# Designing a minibinder against ribosome-recycling factor

The target is ribosome-recycling factor.

Target sequence: MDAETLLLETEESMLKAVDFAKQEFSGVRTGKASPGLVENLDVHVSSYGSVMKLKGLAVISTPEPRLILIQPFDPSTVHDIGRAINESKLNLNPLVEGRSIRLPIPALTEERRKDLVKLVKSQAEEARVRVRGARKAAMDSAKKLKAENIVTEDGQRDLETQIQKLTDKYVKEIDELVAVKEKDIMTI

Starting binder: QSYSSDGKVLEVKIPGRWFPVELSKDDLSQLLDRPPEADSEELYRLFRAQYPDNVFRIVPAEEASEQ

Predicted structure:
Amino acid sequence: MDAETLLLETEESMLKAVDFAKQEFSGVRTGKASPGLVENLDVHVSSYGSVMKLKGLAVISTPEPRLILIQPFDPSTVHDIGRAINESKLNLNPLVEGRSIRLPIPALTEERRKDLVKLVKSQAEEARVRVRGARKAAMDSAKKLKAENIVTEDGQRDLETQIQKLTDKYVKEIDELVAVKEKDIMTI
Amino acid sequence: QSYSSDGKVLEVKIPGRWFPVELSKDDLSQLLDRPPEADSEELYRLFRAQYPDNVFRIVPAEEASEQ
Repeated sequence: MDAETLLLETEESMLKAVDFAKQEFSGVRTGKASPGLVENLDVHVSSYGSVMKLKGLAVISTPEPRLILIQPFDPSTVHDIGRAINESKLNLNPLVEGRSIRLPIPALTEERRKDLVKLVKSQAEEARVRVRGARKAAMDSAKKLKAENIVTEDGQRDLETQIQKLTDKYVKEIDELVAVKEKDIMTI
Repeated sequence: QSYSSDGKVLEVKIPGRWFPVELSKDDLSQLLDRPPEADSEELYRLFRAQYPDNVFRIVPAEEASEQ
């Protein structure tokens, strides 16, 4: 292992921490309609005698920010789909209109928005802990490279400076992701 | 009302039978975030790509399943 490889591996580890934050934030719903809210819902289709995912039964679209439109491929399944939504604990009120279902998505309450912001902040702190863990591992490795005479004393000090620069970069990126997500939660 | 391209319709297989996909060209364009002048074959291709677990076919309108 040399100094260049150490820095590349350190940056890779810190990028994984940022990716963790991004994945966790994508799972935090903002009250905006999206197909992901319902597409994996299990629907018992009586005429087929089977259970199918909603995505396999219908086109799911969001023609408006707080509206999901469900258009079944087989119009005879519309009431089975409506029933599945009603039974689903999503607390949504499907409106069957002919061969389609309109699914209004209520705006989040202020209390719920505050709860989601707390969750996002907790997820961000977990990501920052992972960045700091990668920093610690990298600092220990820099000491080892000096102890093995792979780098000089000045080389170790330069590595530690660059490790800290990477740390600050990725902590800042996590902070920016949190700020954007908090704004999204509070303005929708 | 199904979108038809050159007298052909897109159908999806649901257990036991085929059903026409009941979206207009405008509905498909909006769903797929494409301009209104988008090519019909591209719209069908993009639509099928969003439903990888479904089986589709394209048939002449006079041979489409009745629904």

All structures and binding effects described here are computed, and none has been measured.

## Around the target's Phe73

Tyr51Met is likely to be about neutral for binding, relative to the starting design, which serves as the first template. The binder's Tyr51 sits in a loop and rests against the target's Lys55 and Phe73. Methionine keeps the Phe73 contact and gives up Lys55, so a flexible nonpolar chain seems an adequate substitute for the ring. The template stays as it is.

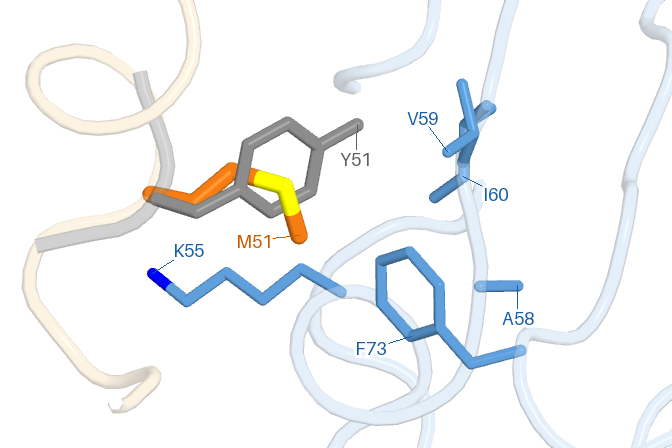
Tyr51Met near the target's Lys55, Val59 and Phe73, with the old side chain in gray, the new one in orange and target residues in blue. Only one of the repeated predictions is pictured each time, with dashes for its possible hydrogen bonds; the description keeps to bonds found in a majority of the models.

For Ile14Leu, predicted binding improves over the template. Position 14 lies in the binder's first strand, where isoleucine touches the target's Tyr48 and Phe73. Leucine holds both and also reaches Asp74, although the binder's Leu31 slips away from the target's Ser61. The two side chains are equally large and nonpolar, so the gain probably comes from shape: leucine branches farther from the backbone and may fit the aromatic rings better. Leu14 goes into the template.

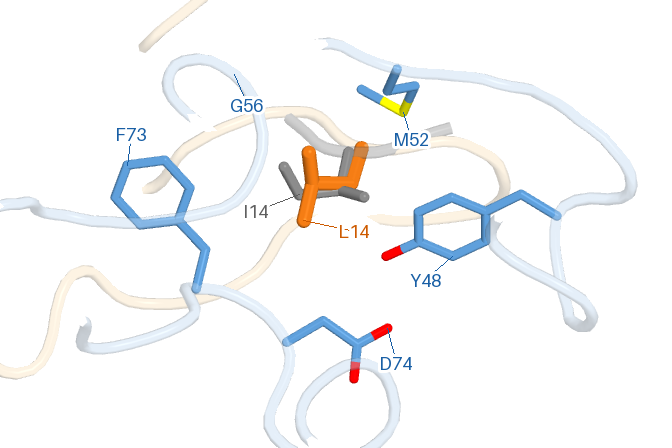
Ile14Leu with the target's Tyr48, Phe73 and Asp74.

Within the binder, Val12Trp sharply decreases predicted affinity. Val12, on the same strand, lies against the target's Phe73, whereas the tryptophan variant has no reliable binding arrangement at all. That leaves no new contacts to inspect, but a reasonable inference is that the bulky indole cannot fit where the small valine does. Val12 stays.

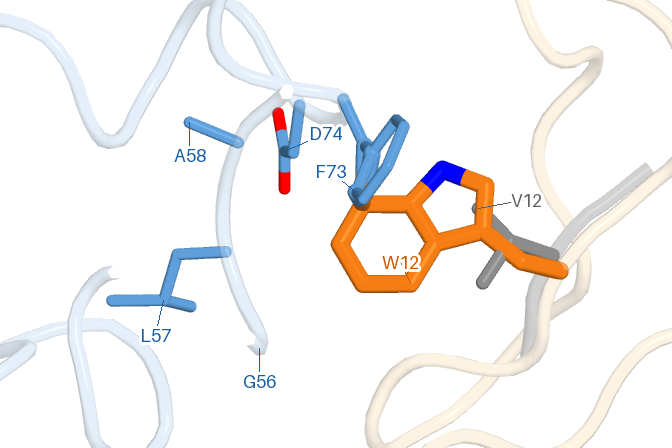
Val12Trp beside the target's Gly56, Leu57, Ala58 and Phe73.

With Phe47Tyr, binding is expected to decrease relative to the template. Phe47, in the binder's second helix, presses on the target's Val59 and Phe73, and tyrosine only grazes them. Elsewhere, the binder's Leu31 loses Val59, Tyr51 loses Phe73, and the backbone of Gln50 loses its hydrogen bond to the target's Lys55. The added hydroxyl probably finds neither room nor a polar partner in this greasy patch. Phe47 is kept.

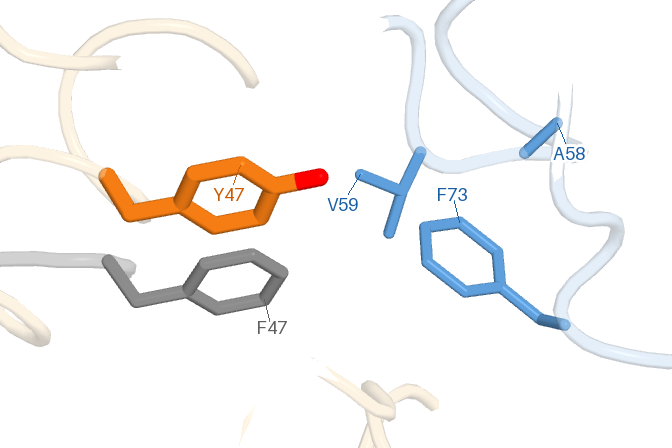
Phe47Tyr with the target's Ala58, Val59 and Phe73.

Phe19Lys is likely to be highly detrimental to binding. From the binder's second strand, Phe19 leans on the target's Phe73 and Asp74; with lysine, the complex cannot be placed with any confidence. A positive charge near Asp74 might look attractive, but it apparently cannot replace the ring's broad nonpolar surface. The change is dropped.

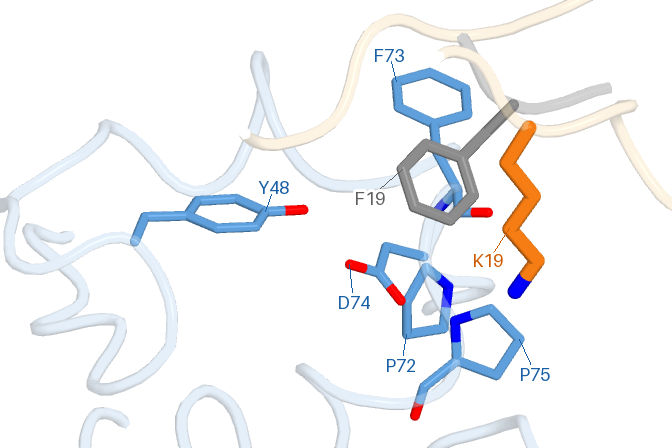
Phe19Lys, overlaid on the template's pose, near the target's Phe73, Asp74 and Pro75.

## The Lys55 side and the binder's tail

For Gln50Trp, predicted binding deteriorates. Gln50, in the binder's second helix, hydrogen bonds through its backbone to the target's Lys55, while tryptophan makes no lasting target contact. The binder gains contacts from Asp27 to the target's Gln71, Gln30 to Pro63 and Asn54 to Gly56, but Phe47 loses Val59 and Tyr51 loses Phe73. This suggests that the binder shifts, trading central packing for less useful contacts at the edge. The template keeps Gln50.

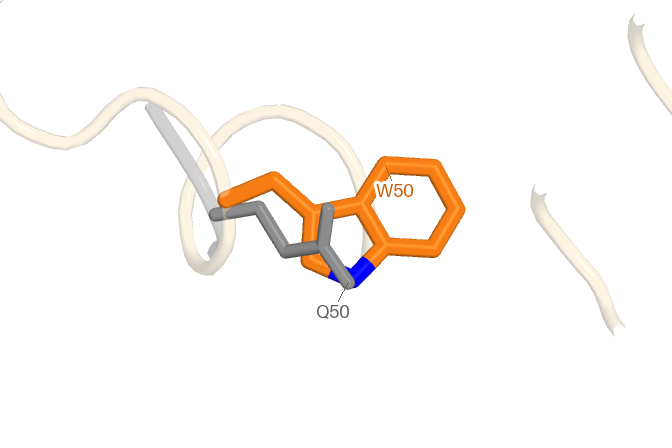
Gln50Trp, with no target residue near enough to be shown.

The Gln67Lys change leaves predicted affinity essentially unaltered. The glutamine at the binder's C-terminus has no persistent partner in this template, and lysine merely brushes the target's Arg99, which carries the same charge. The binder's Leu31 regains the target's Ser61, with no evident benefit overall. The tail seems tolerant of this swap, which is not carried forward.

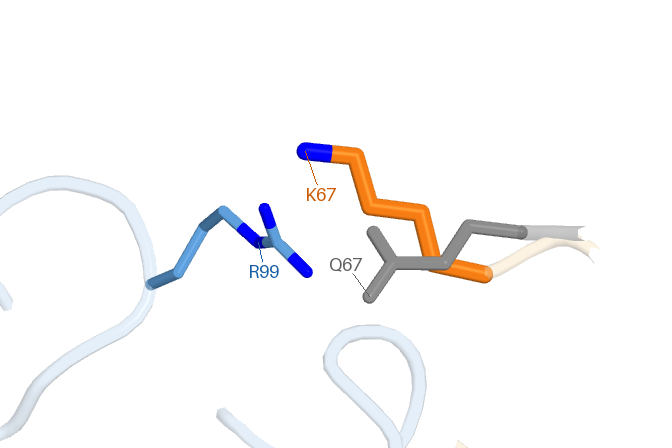
Gln67Lys near the target's Arg99.

With Gln50Glu, binding is expected to increase over the template. Glutamate preserves the backbone hydrogen bond to the target's Lys55, and the binder's Leu31 returns to the target's Ser61. Glutamate has nearly the shape of glutamine and adds a negative charge near a lysine, so electrostatic attraction is a plausible reason. It remains an inference, since no salt bridge between the two appears in this model. Glu50 joins Leu14 in the template.

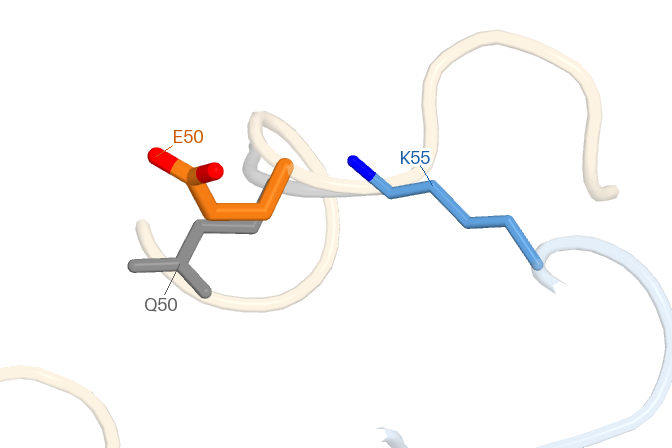
Gln50Glu beside the target's Lys55.

## The two helices and the Val59 patch

Phe47Tyr, now made on the template carrying Glu50, is likely to be detrimental to binding. Where phenylalanine sits against the target's Val59 and Phe73, tyrosine keeps only a faint touch on Val59. The binder's Leu23 also loses Val59, and Leu31 loses Ser61. A new salt bridge from Glu50 to the target's Lys55 and packing of Asn54 on Gly56 do not compensate. The hydroxyl is thus disfavored in both backgrounds, and Phe47 stays.

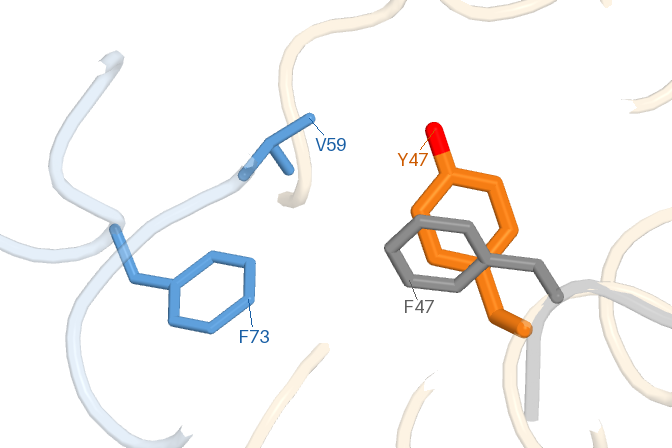
Phe47Tyr on the Glu50 template, with the target's Val59 and Phe73.

For Glu50Arg, predicted binding weakens relative to the template. The backbone hydrogen bond to the target's Lys55 disappears, and arginine only skims the target's Pro35, Lys55 and Ile60. Putting a long, positive side chain near a lysine is plausibly unfavorable, which agrees with the electrostatic reading of glutamate. Glu50 is retained.

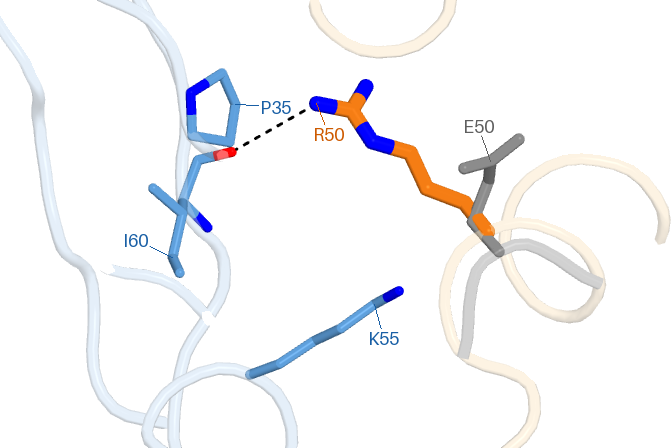
Glu50Arg with the target's Pro35, Lys55 and Ile60.

Within the binder's first helix, Leu32Pro lowers predicted affinity. Neither leucine nor proline makes steady contact with the target, so the effect appears indirect. The binder's Leu31 loses the target's Ser61, Tyr51 loses Phe73, and a salt bridge that Glu22 makes to Arg99 in the template breaks, while Asp27 gains a hydrogen bond to Gln71. Proline lacks the backbone NH that a helix uses, and it may distort the scaffold that positions these residues. Leu32 stays.

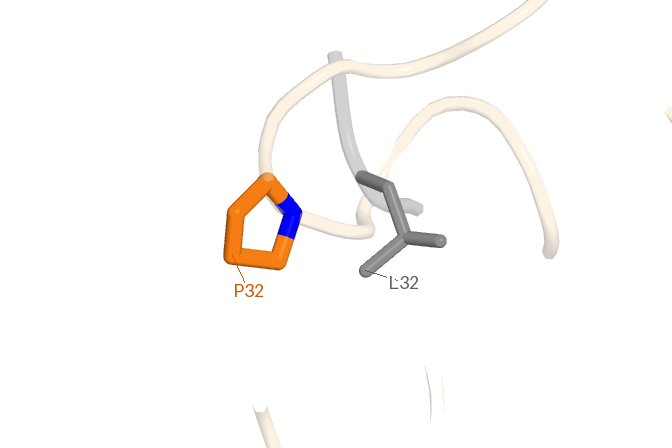
Leu32Pro, with no target residue close enough to appear.

With Glu50Met, binding is expected to fall far below that of the template. Methionine hardly reaches the target's Lys55, and the backbone hydrogen bond is gone. As with tryptophan, the binder's Asp27 and Gln30 pick up the target's Gln71 and Pro63 while Tyr51 leaves Phe73. Leu14 also touches Asp74, which the current template lacks, and Leu31 loses Ser61.

Only glutamine and glutamate preserve the hydrogen bond, so side-chain shape and polarity seem to matter even for a bond made by the backbone. Neither the contacts nor charge explains why methionine fares worse than arginine. Glu50 remains.

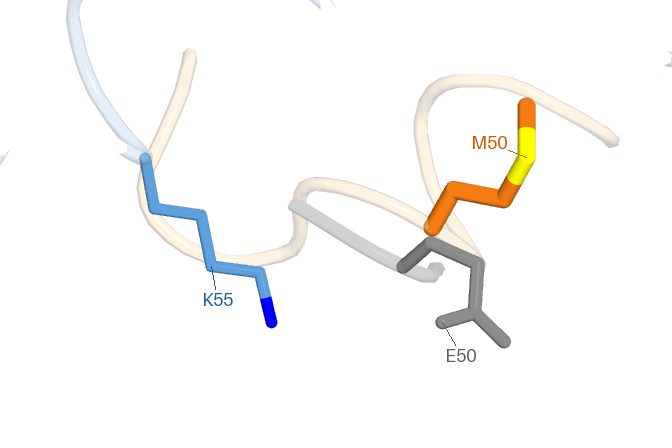
Glu50Met beside the target's Lys55.

## The strands and loop facing Phe73

Leu14Pro is likely to be strongly detrimental to binding. Leucine bridges the target's Tyr48 and Phe73, but proline reaches only Tyr48. The binder's Val21 also loses Phe73, and Glu22 loses its salt bridge to Arg99. New contacts from the binder's Phe19 to Pro75, Tyr51 to Val59 and Glu50 to Lys55, the last a salt bridge, do not offset this. Proline is probably both too short to span the rings and poorly suited to a strand. Leu14 is kept.

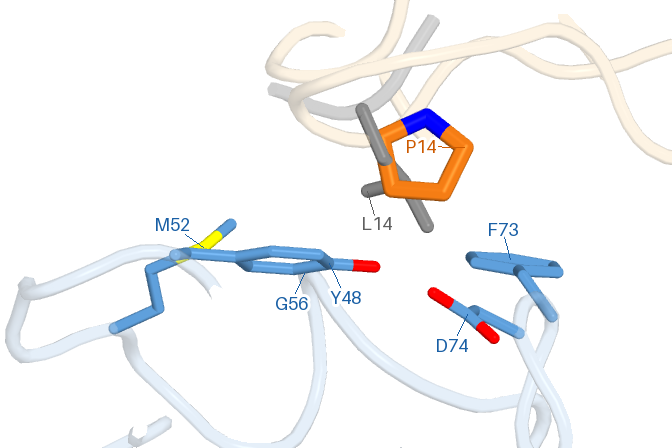
Leu14Pro with the target's Tyr48, Phe73 and Asp74.

For Pro20Phe, predicted binding deteriorates severely. Pro20, in the binder's second strand, has only a glancing contact with the target's Phe73, yet the phenylalanine variant yields no dependable pose. So small a contact does not explain the result. The native proline may set the backbone shape that presents its neighbors Phe19 and Val21, or the larger ring may crowd the fold. Pro20 stays.

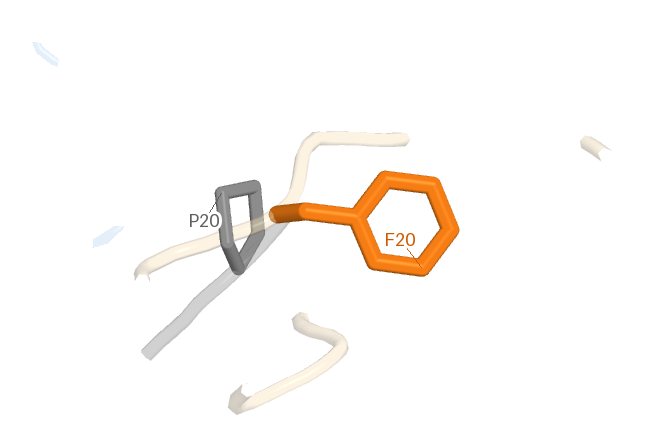
Pro20Phe, overlaid on the template's pose, with no target residue within drawing range.

The Tyr51Arg change increases the binder's predicted affinity. Tyrosine touches the target's Lys55 and Phe73, whereas arginine packs against Lys55 alone. The binder's Asn54 gains packing on the target's Gly56, and Pro15 loses Met52.

Together with the earlier methionine variant, this suggests that position 51 does not need an aromatic ring. Arginine's long chain may lie along the lysine with its charged tip pointing away, letting the loop settle toward Gly56, but the contacts do not clearly account for the gain. Arg51 enters the template.

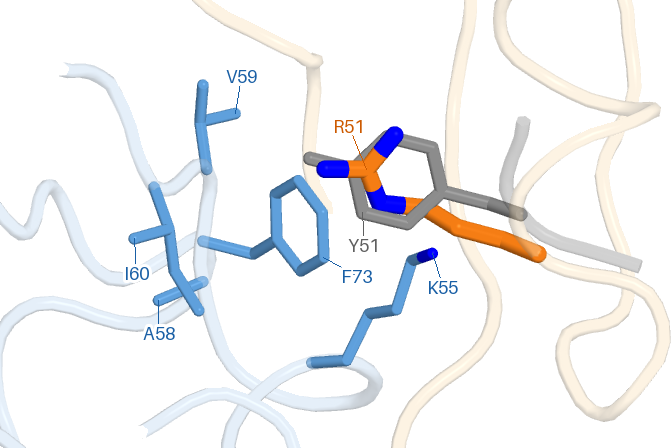
Tyr51Arg near the target's Lys55, Val59 and Phe73.

With Phe19Leu, binding is expected to decrease relative to the template. Leucine keeps the contact with the target's Asp74 but loses Phe73, and the binder's Gln67 comes off the target's Pro75. The binder's Pro15 regains Met52 and Arg17 forms a salt bridge with Asp74, without making up the difference. Leucine is less damaging than lysine was, suggesting that nonpolar character helps here and that the ring supplies the reach to Phe73. Phe19 is retained.

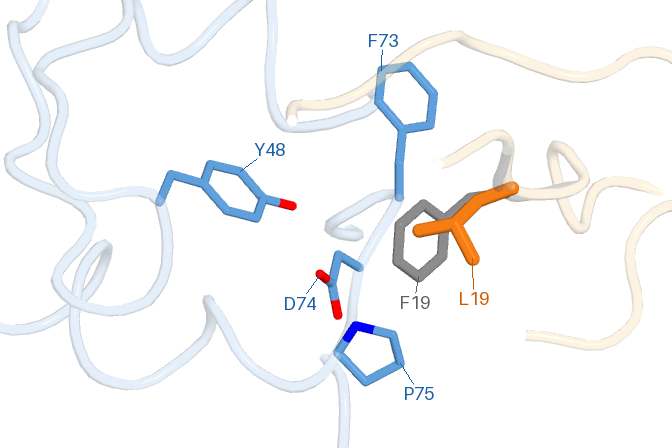
Phe19Leu with the target's Tyr48, Phe73, Asp74 and Pro75.

## What the target wants from a binder

The best design carries Ile14Leu + Gln50Glu + Tyr51Arg. It is predicted to bind far better than the starting design, with a confidently modelled interface.

Final binder: QSYSSDGKVLEVKLPGRWFPVELSKDDLSQLLDRPPEADSEELYRLFRAERPDNVFRIVPAEEASEQ

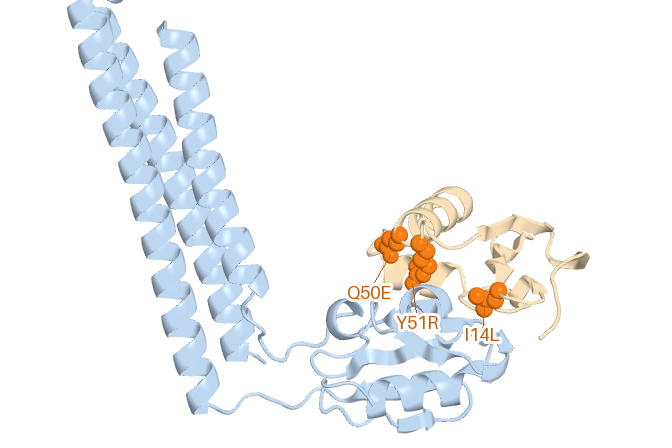
The final complex, with the target in pale blue, the binder in pale orange and the side chains that differ from the start as orange spheres.

The predictions favor a closely fitted nonpolar surface around the target's Phe73, built from the binder's Val12, Leu14, Phe19, Val21 and Phe47. Among the residues compared, that means a small valine at 12, leucine at 14 to span Tyr48 and Phe73, and phenylalanine at 19 and 47. Phe47 also joins the binder's Leu23 and Leu31 in covering the target's Val59, while Pro15 rests on Tyr48.

Near the target's Lys55, the predictions favor glutamate at binder position 50, keeping the backbone hydrogen bond, and arginine at 51. Other polar contacts in the final model link the binder's Asn54 to the backbone of the target's Gly56, Glu22 to Arg99, and Gln67 to the backbone of Phe73. Asn54 and Glu22 are untested, and position 67 tolerated lysine in an earlier template.

The predictions disfavor tryptophan at binder position 12, lysine or leucine at 19, a hydroxyl at 47, and large nonpolar or positive side chains at 50. They also disfavor introducing proline at 14 or 32 and replacing Pro20 with phenylalanine, so residues with little target contact can still matter. Throughout, extra contacts at the edge, even salt bridges, tend not to repay the loss of packing on the target's Phe73 and Val59.